Target, an immunity protein 30 domain-containing protein: MSQTNWIRVLEANKLMRSRQEVIAFETALAELAKHPQTEDLPTLHLIFDDRCEQPEVMFSLLHFLESFDLQQQLQAFITVAPQLIGLAQDWARIIHTRILNDDSACRLYRELLHSINSQHPNFIRQLLEDSATRHLTELNSPGKLMKQV

Starting design, an 80-residue minibinder: MKKSFNEVIDNLESFSLSEILEKMLELIYSDEVDRDDMKKFYKAMFEYIFKNPDLRREYYKLVASIDIAYDEKRSKKKDF

Structure prediction before any mutation:
């Protein structure tokens, strides 16, 4: 089965409403991981969905994406961020926060965002504002140490 | 060089869920694992869970908990 077909299996089963959907999702992810293709990164980011009933399983997709070349994964995320915010706002915030928590990723992310801000400023400002609001909410709920800086 | 970490990921079937959690948290909070080690752990756990369907839900929660602990540890390093 081709890479495109496995991505369609992920997409069809991403809500993980049953064990069958979880098994199908896991199988597709395992097959994609055998031959990682950087050109799939934008499409794979759009698999995230805040309606997913097994978010702990969805972390496996996140871990797979984070195994790709850093610049390629960041460029893909930035490219699809406007769509991703509409489909999976919570996952977009998680990804954004994890980038900020990694020094090298954060530096490269800022460079890439600066280039885009000079051409397409509105979506970047919106993402950053949502992340700042999210961080304050997470600091109140989970007790994260970031508030103590 | 990272013998304790390699013993965990190479012998996942020899440890209970709580033993994996305890060992990985000890390694994280003692700064014995880096981001590359964590990527190896996520891959090894995904493969282990995939082969052991009876354990899937609890082991995915285990991996997520360990991931959150590592990410929080890195946040503390940036508080300087």
């Amino acid at each position: 089965m081709s890479q495109t077909n496995w991505i369609r299996v992920l997409e069809a089963n991403k809500l993980m409403r049953s064990r069958q959907e979880v098994i199908a999702f896991e199988t597709a992810l395992a097959e994609l991981a055998k031959h990682p293709q950087t050109e799939d990164l934008p499409t794979l980011h759009l698999i995230f969905d805040d309606r997913c009933e097994q978010p702990e399983v969805m972390f496996s997709l996140l871990h797979f994406l984070e195994s790709f070349d850093l610049q390629q994964q960041l460029q893909a995320f930035i490219t699809v961020a406007p769509q991703l915010i509409g489909l999976a706002q919570d996952w977009a915030r998680i990804i954004h926060t994890r980038i900020l928590n990694d020094d090298s990723a954060c530096r490269l992310y800022r460079e890439l965002l600066h280039s885009i801000n000079s051409q397409h400023p509105n979506f970047i400002r919106q993402l950053l504002e949502d992340s700042a609001t999210r961080h304050l909410t997470e600091l109140n709920s989970p007790g994260k140490l970031m508030k103590q800086v | 060089m990272k013998k304790s970490f390699n013993e965990v990921i190479d012998n996942l079937e020899s440890f209970s869920l709580s033993e994996i959690l305890e060992k990985m948290l000890e390694l994280i909070y003692s700064d014995e694992v880096d981001r590359d080690d964590m990527k190896k752990f996520y891959k090894a756990m995904f493969e282990y869970i995939f082969k052991n369907p009876d354990l899937r839900r609890e082991y995915y929660k285990l991996v997520a908990s360990i991931d959150i602990a590592y990410d929080e540890k890195r946040s503390k390093k940036k508080d300087f």

The site was a mostly helical surface of the target, with acidic residues (E26, E56, E66, D102), nonpolar ones (L29, A30, V57, F59) and a polar patch of H63, R98 and N101. The binder met it mainly through helices 3 and 4. All structures and binding effects described here were computed, not measured. Each step made replacements in the incumbent, the best design up to that point, and was judged against it.

## Step 1: S18K and Y60H

S18, in helix 2, had no stable target contact, while Y60, in helix 4, hydrogen-bonded to target E26 and lay against E26, E56 and V57. The pair was expected to help and was carried forward. H60 kept the hydrogen bond and the E56 and V57 contacts, and the binder shifted, bringing its R57 against target Q54. A smaller polar ring may have suited this acidic patch, though S18K could also have contributed.

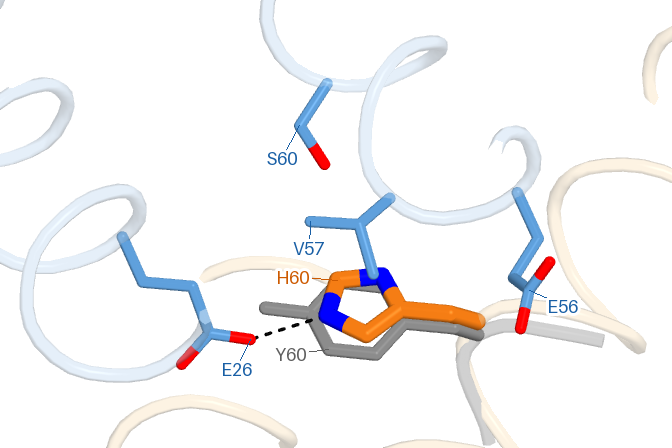
Y60H, with the old side chain in gray, the new one in orange, and target E26, E56, V57 and S60 in blue. Throughout, dashed lines are the polar contacts of just the one model drawn; the discussion ignores those that don't recur across predictions.

## Step 2: V63A and S75D

V63, in helix 4, grazed target H63, and loop residue S75 grazed target N101. These replacements were expected to hurt badly and were dropped. D75 hydrogen-bonded to N101, but the binder moved, making new contacts while losing packing against target E26, T27 and Q54. Either lost bulk or added charge may have prompted the move.

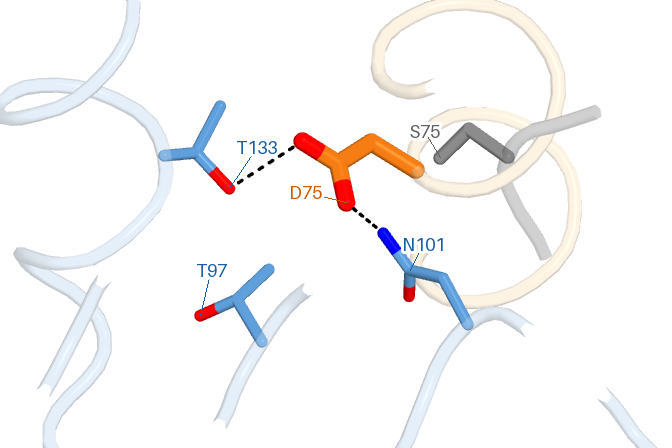
S75D beside target T97, N101 and T133.

## Step 3: Y42E and I49L

In helix 3, Y42 rested on target H63 and I49 only brushed target E26. The change was expected to hurt severely, so the incumbent stayed. The variant could not be placed reliably on the target. Trading an aromatic ring for a carboxylate near target E66 was a plausible cause, although I49L was not tested separately.

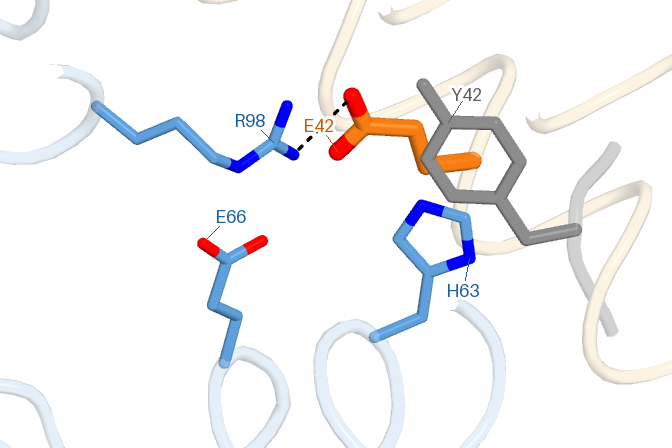
Y42E with target H63, E66 and R98.

## Step 4: F50Q and K78R

F50, in helix 3, lay against target E26 and T27, and loop residue K78 formed a salt bridge with target D103. Together the replacements were expected to help, and both entered the incumbent. Q50 only skimmed target E26 and A30, while R78 packed against target L100 and hydrogen-bonded to its backbone. Glutamine may have suited the partly polar surface, or arginine the backbone; their shares could not be separated.

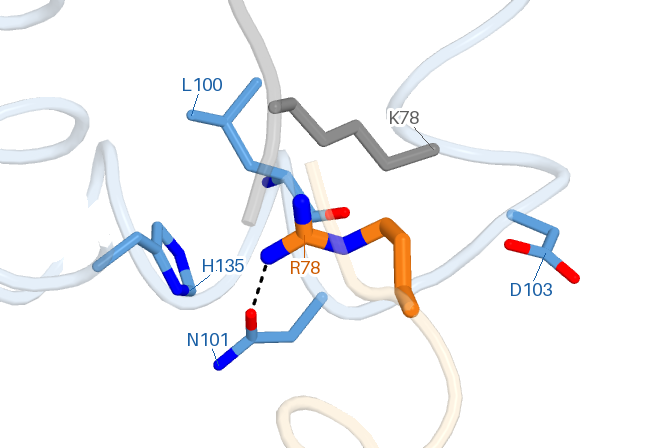
K78R near target L100, N101, D103 and H135, with the old binder laid onto the new pose.

## Step 5: I49V and D71L

I49 had marginal contact with target E26, whereas D71, in helix 4, sat against target N101 and hydrogen-bonded to it. Expected to hurt greatly, the pair was discarded. V49 remained marginal, and L71 lay against target R98 without the N101 bond. Packing on target I23, E26 and Q54 also diminished. The likelier cause was leucine, whose side chain cannot hydrogen-bond, but I49V was not ruled out.

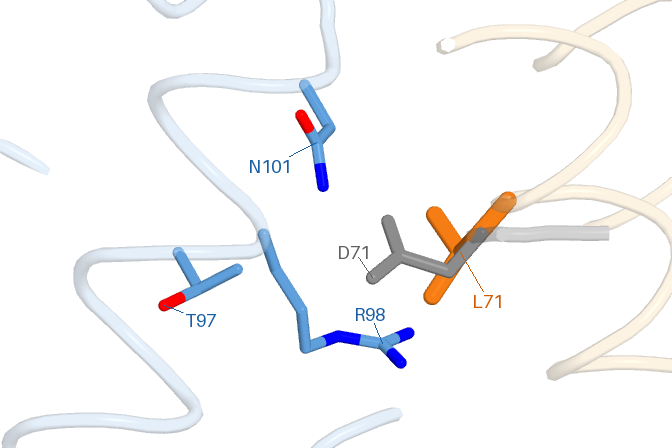
D71L beside target T97, R98 and N101.

## Step 6: R57L

R57, in helix 4, touched target Q54 and formed a salt bridge with target E56. Leucine was expected to make little difference and was not kept. L57 packed against target V22 and Q54, so new nonpolar contact may have offset the lost salt bridge.

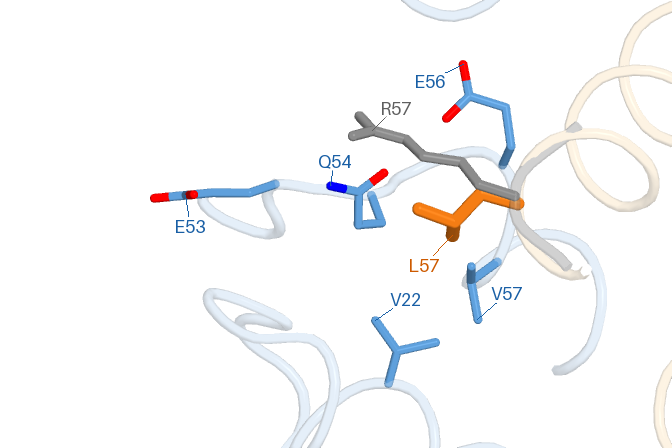
R57L among target V22, E53, Q54, E56 and V57.

## Step 7: D67S

Binder D67, in helix 4, lay against target F59 and H63, with a hydrogen bond to H63 and a salt bridge to target R98. This lone replacement was expected to help, and the variant became the incumbent. The serine stayed against H63 and hydrogen-bonded to both H63 and R98. A small neutral hydroxyl probably satisfied these partners without the cost of partly burying a charge.

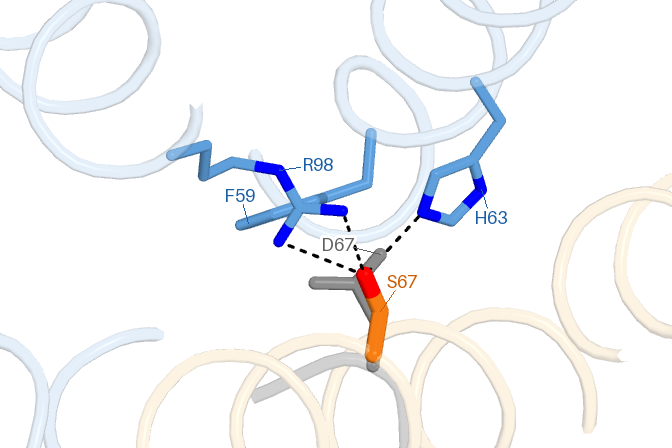
D67S with target F59, H63 and R98.

## Step 8: H60D and S75N

H60 hydrogen-bonded to target E26 and packed against E26, E56 and V57, while S75 just reached target N101. The pair was expected neither to help nor to hurt, and the incumbent stood. D60 kept the E56 and V57 contacts but put a negative charge beside E26. N75 settled against N101, and binder L21 met target M146, gains that perhaps balanced the repulsion and lost packing on target I23 and Q54.

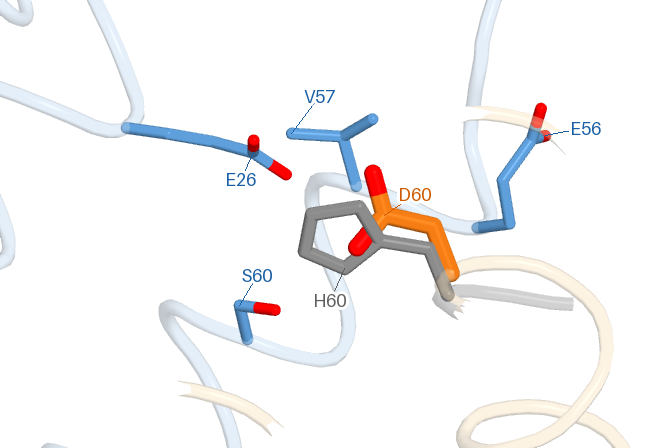
H60D beside target E26, E56, V57 and S60.

## Step 9: I68V

I68, in helix 4, rested on target F59. No real change was expected from valine, so isoleucine stayed. V68 still reached F59, suggesting that the extra methyl group mattered little.

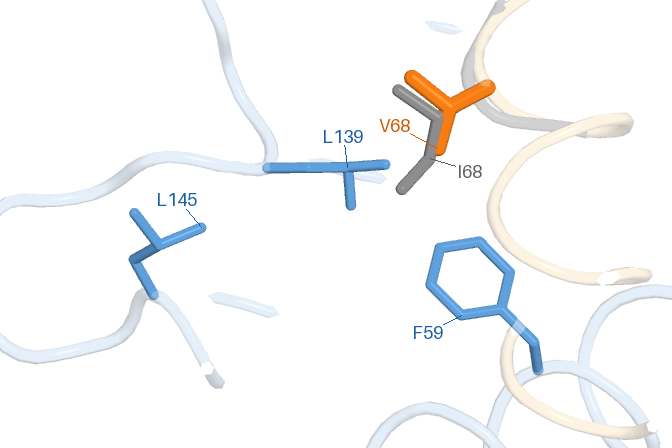
I68V with target F59, L139 and L145.

## Step 10: K39L

K39, in helix 3, lay against target S67. The replacement was expected to be neutral and was set aside. L39 touched target E66 and S67, while binder R35 exchanged its salt bridge with target D102 for a hydrogen bond to the E66 backbone. The gains and the loss may have cancelled.

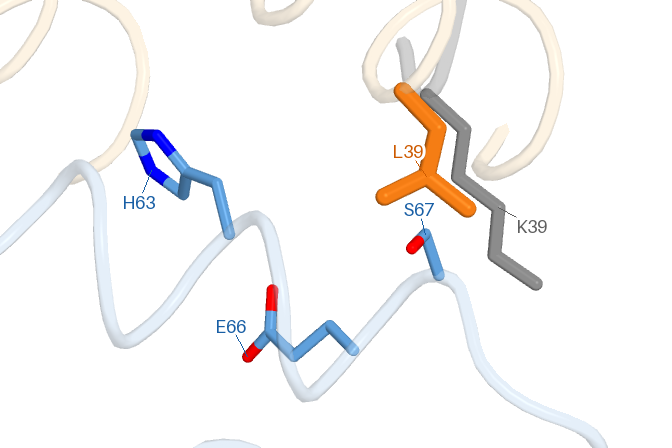
K39L near target H63, E66 and S67.

## Step 11: K76R and R78V

In the binder's tail, K76 had no lasting target contact, and R78 by now only brushed target L100 and A132. The expected effect was negligible, and neither replacement was adopted. Neither new residue engaged the target steadily, so the tail probably contributed little in this incumbent.

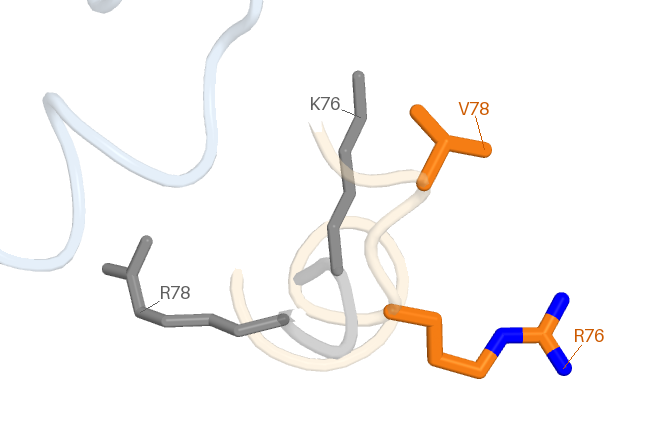
R78V and K76R, with the old binder laid onto the new pose and no target residue close enough to draw.

## Step 12: F46P and K61R

F46, in helix 3, packed against target E26, L29, A30 and S60, and K61, in helix 4, against target E56. The pair was expected to leave binding much the same and was not retained. P46 made no stable contact, and the binder shifted. R61 added a salt bridge to E56, and binder R78 hydrogen-bonded to target N101. These bonds may have compensated, but the contacts did not fully explain why a helix-disrupting proline was tolerated.

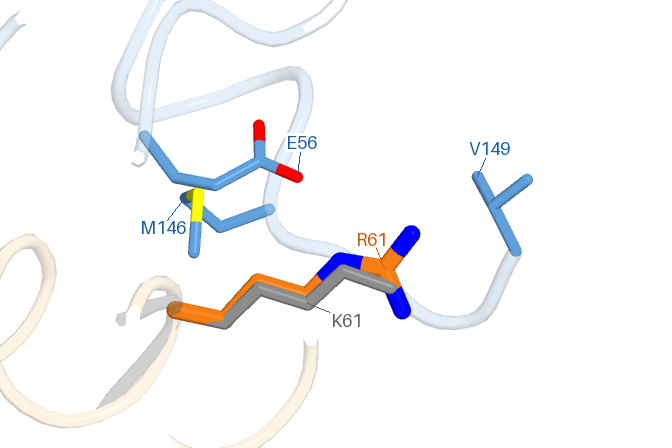
K61R with target E56, M146 and V149.

## Step 13: E72K and R78V

E72, in helix 4, had no regular partner, and R78 grazed target L100 and A132. With neither help nor harm expected, the incumbent remained. K72 lay against target N140 and P142 and bonded to the N140 backbone, while V78 had no stable contact. Binder S65 and I68 also reached target M146 and P142, respectively. Contact with the target's C-terminal stretch apparently added little.

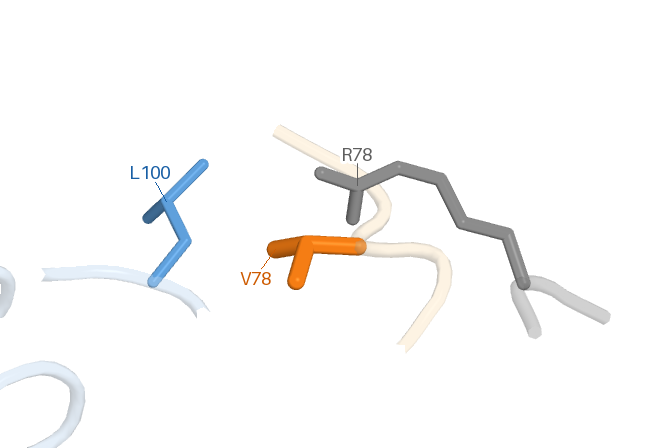
R78V near target L100, with the old binder laid onto the new pose.

## Step 14: R74M

R74, in helix 4, made only glancing contact with target N101. Methionine was expected to change little and was passed over. M74 was equally peripheral, which probably explained the result. Elsewhere, binder R35 bonded to the N101 backbone and binder R56 lost its packing on target I23.

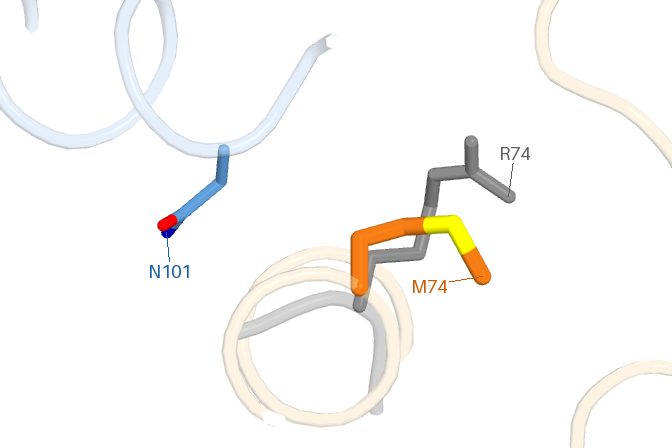
R74M beside target N101.

## Step 15: D71E and R78H

D71 packed against target R98 and N101 and hydrogen-bonded to N101 and H135, while R78 skimmed target L100 and A132. The variant was expected to match the incumbent and did not displace it. E71 kept the N101 bonds, lost the H135 bond and formed a salt bridge with R98. H78 lay against L100 and bonded to its backbone, though some contacts with target E26, Q54 and E56 disappeared. Retaining a carboxylate likely preserved the role of position 71.

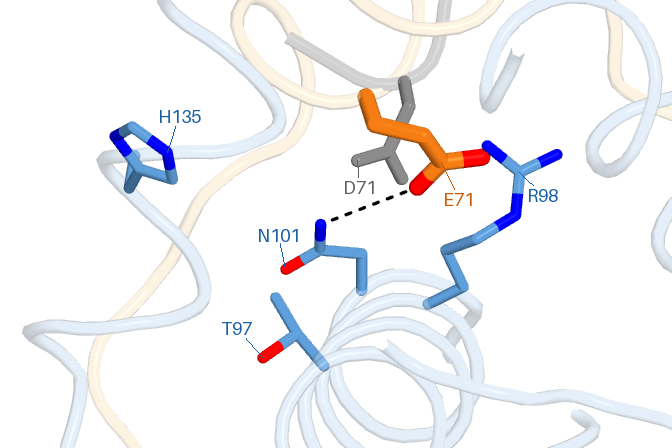
D71E with target T97, R98, N101 and H135.

## Step 16: R35K and S67Y

R35, in helix 3, formed a salt bridge with target D102, and binder S67 hydrogen-bonded to target H63 and R98. The replacements were expected to hurt heavily and were rejected. No dependable binding arrangement emerged. Tyrosine was probably too bulky for a space that had accommodated aspartate and serine, although R35K may have contributed.

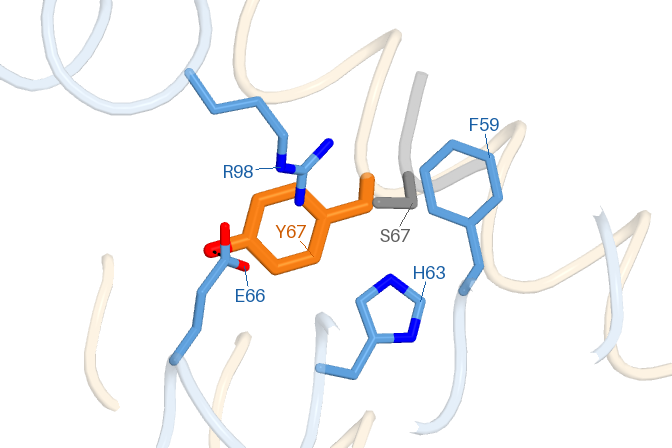
S67Y among target F59, H63, E66 and R98.

## The resulting design

The best design came from step 7 and carried S18K, F50Q, Y60H, D67S and K78R. Together these were expected to help greatly relative to the start, and the interface was predicted with confidence.

Final sequence: MKKSFNEVIDNLESFSLKEILEKMLELIYSDEVDRDDMKKFYKAMFEYIQKNPDLRREYHKLVASISIAYDEKRSKKRDF

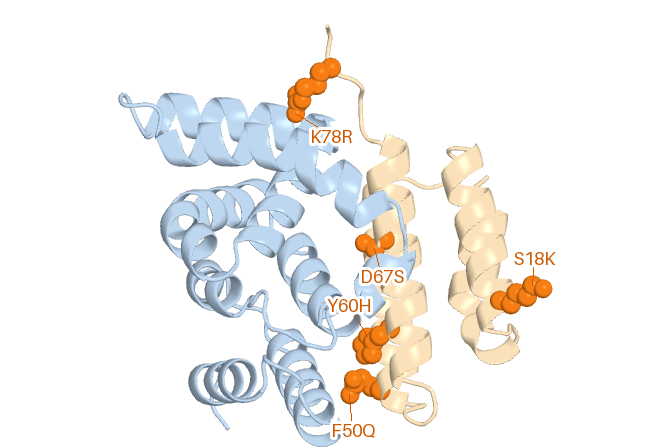
The whole final complex, with the target in pale blue, the binder in pale orange and side chains that differ from the start as orange spheres.

## What the predictions favored

Helix 4 carried most of the modelled interface. The clearest preference was for serine at binder position 67, small and able to hydrogen-bond to target H63 and R98. Paired replacements also pointed to a carboxylate at 71 facing target N101 and a compact polar residue such as histidine at 60, beside target E26, E56 and V57. Binder A64 and a branched nonpolar residue at 68 covered target F59, while binder R56 and R57 paired with target E26 and E56. From helix 3, Y42 lay on target H63 and R35 paired with target D102. Binder F46 packed broadly, yet could be lost alongside K61R.

The predictions disfavored variants with a bulky ring at binder position 67, leucine at 71, glutamate at 42, or V63A with S75D, though each warning came from a paired change. Further replacements at 39, 57, 74 and 78, and added contacts with the target's C-terminal stretch, brought no expected gain.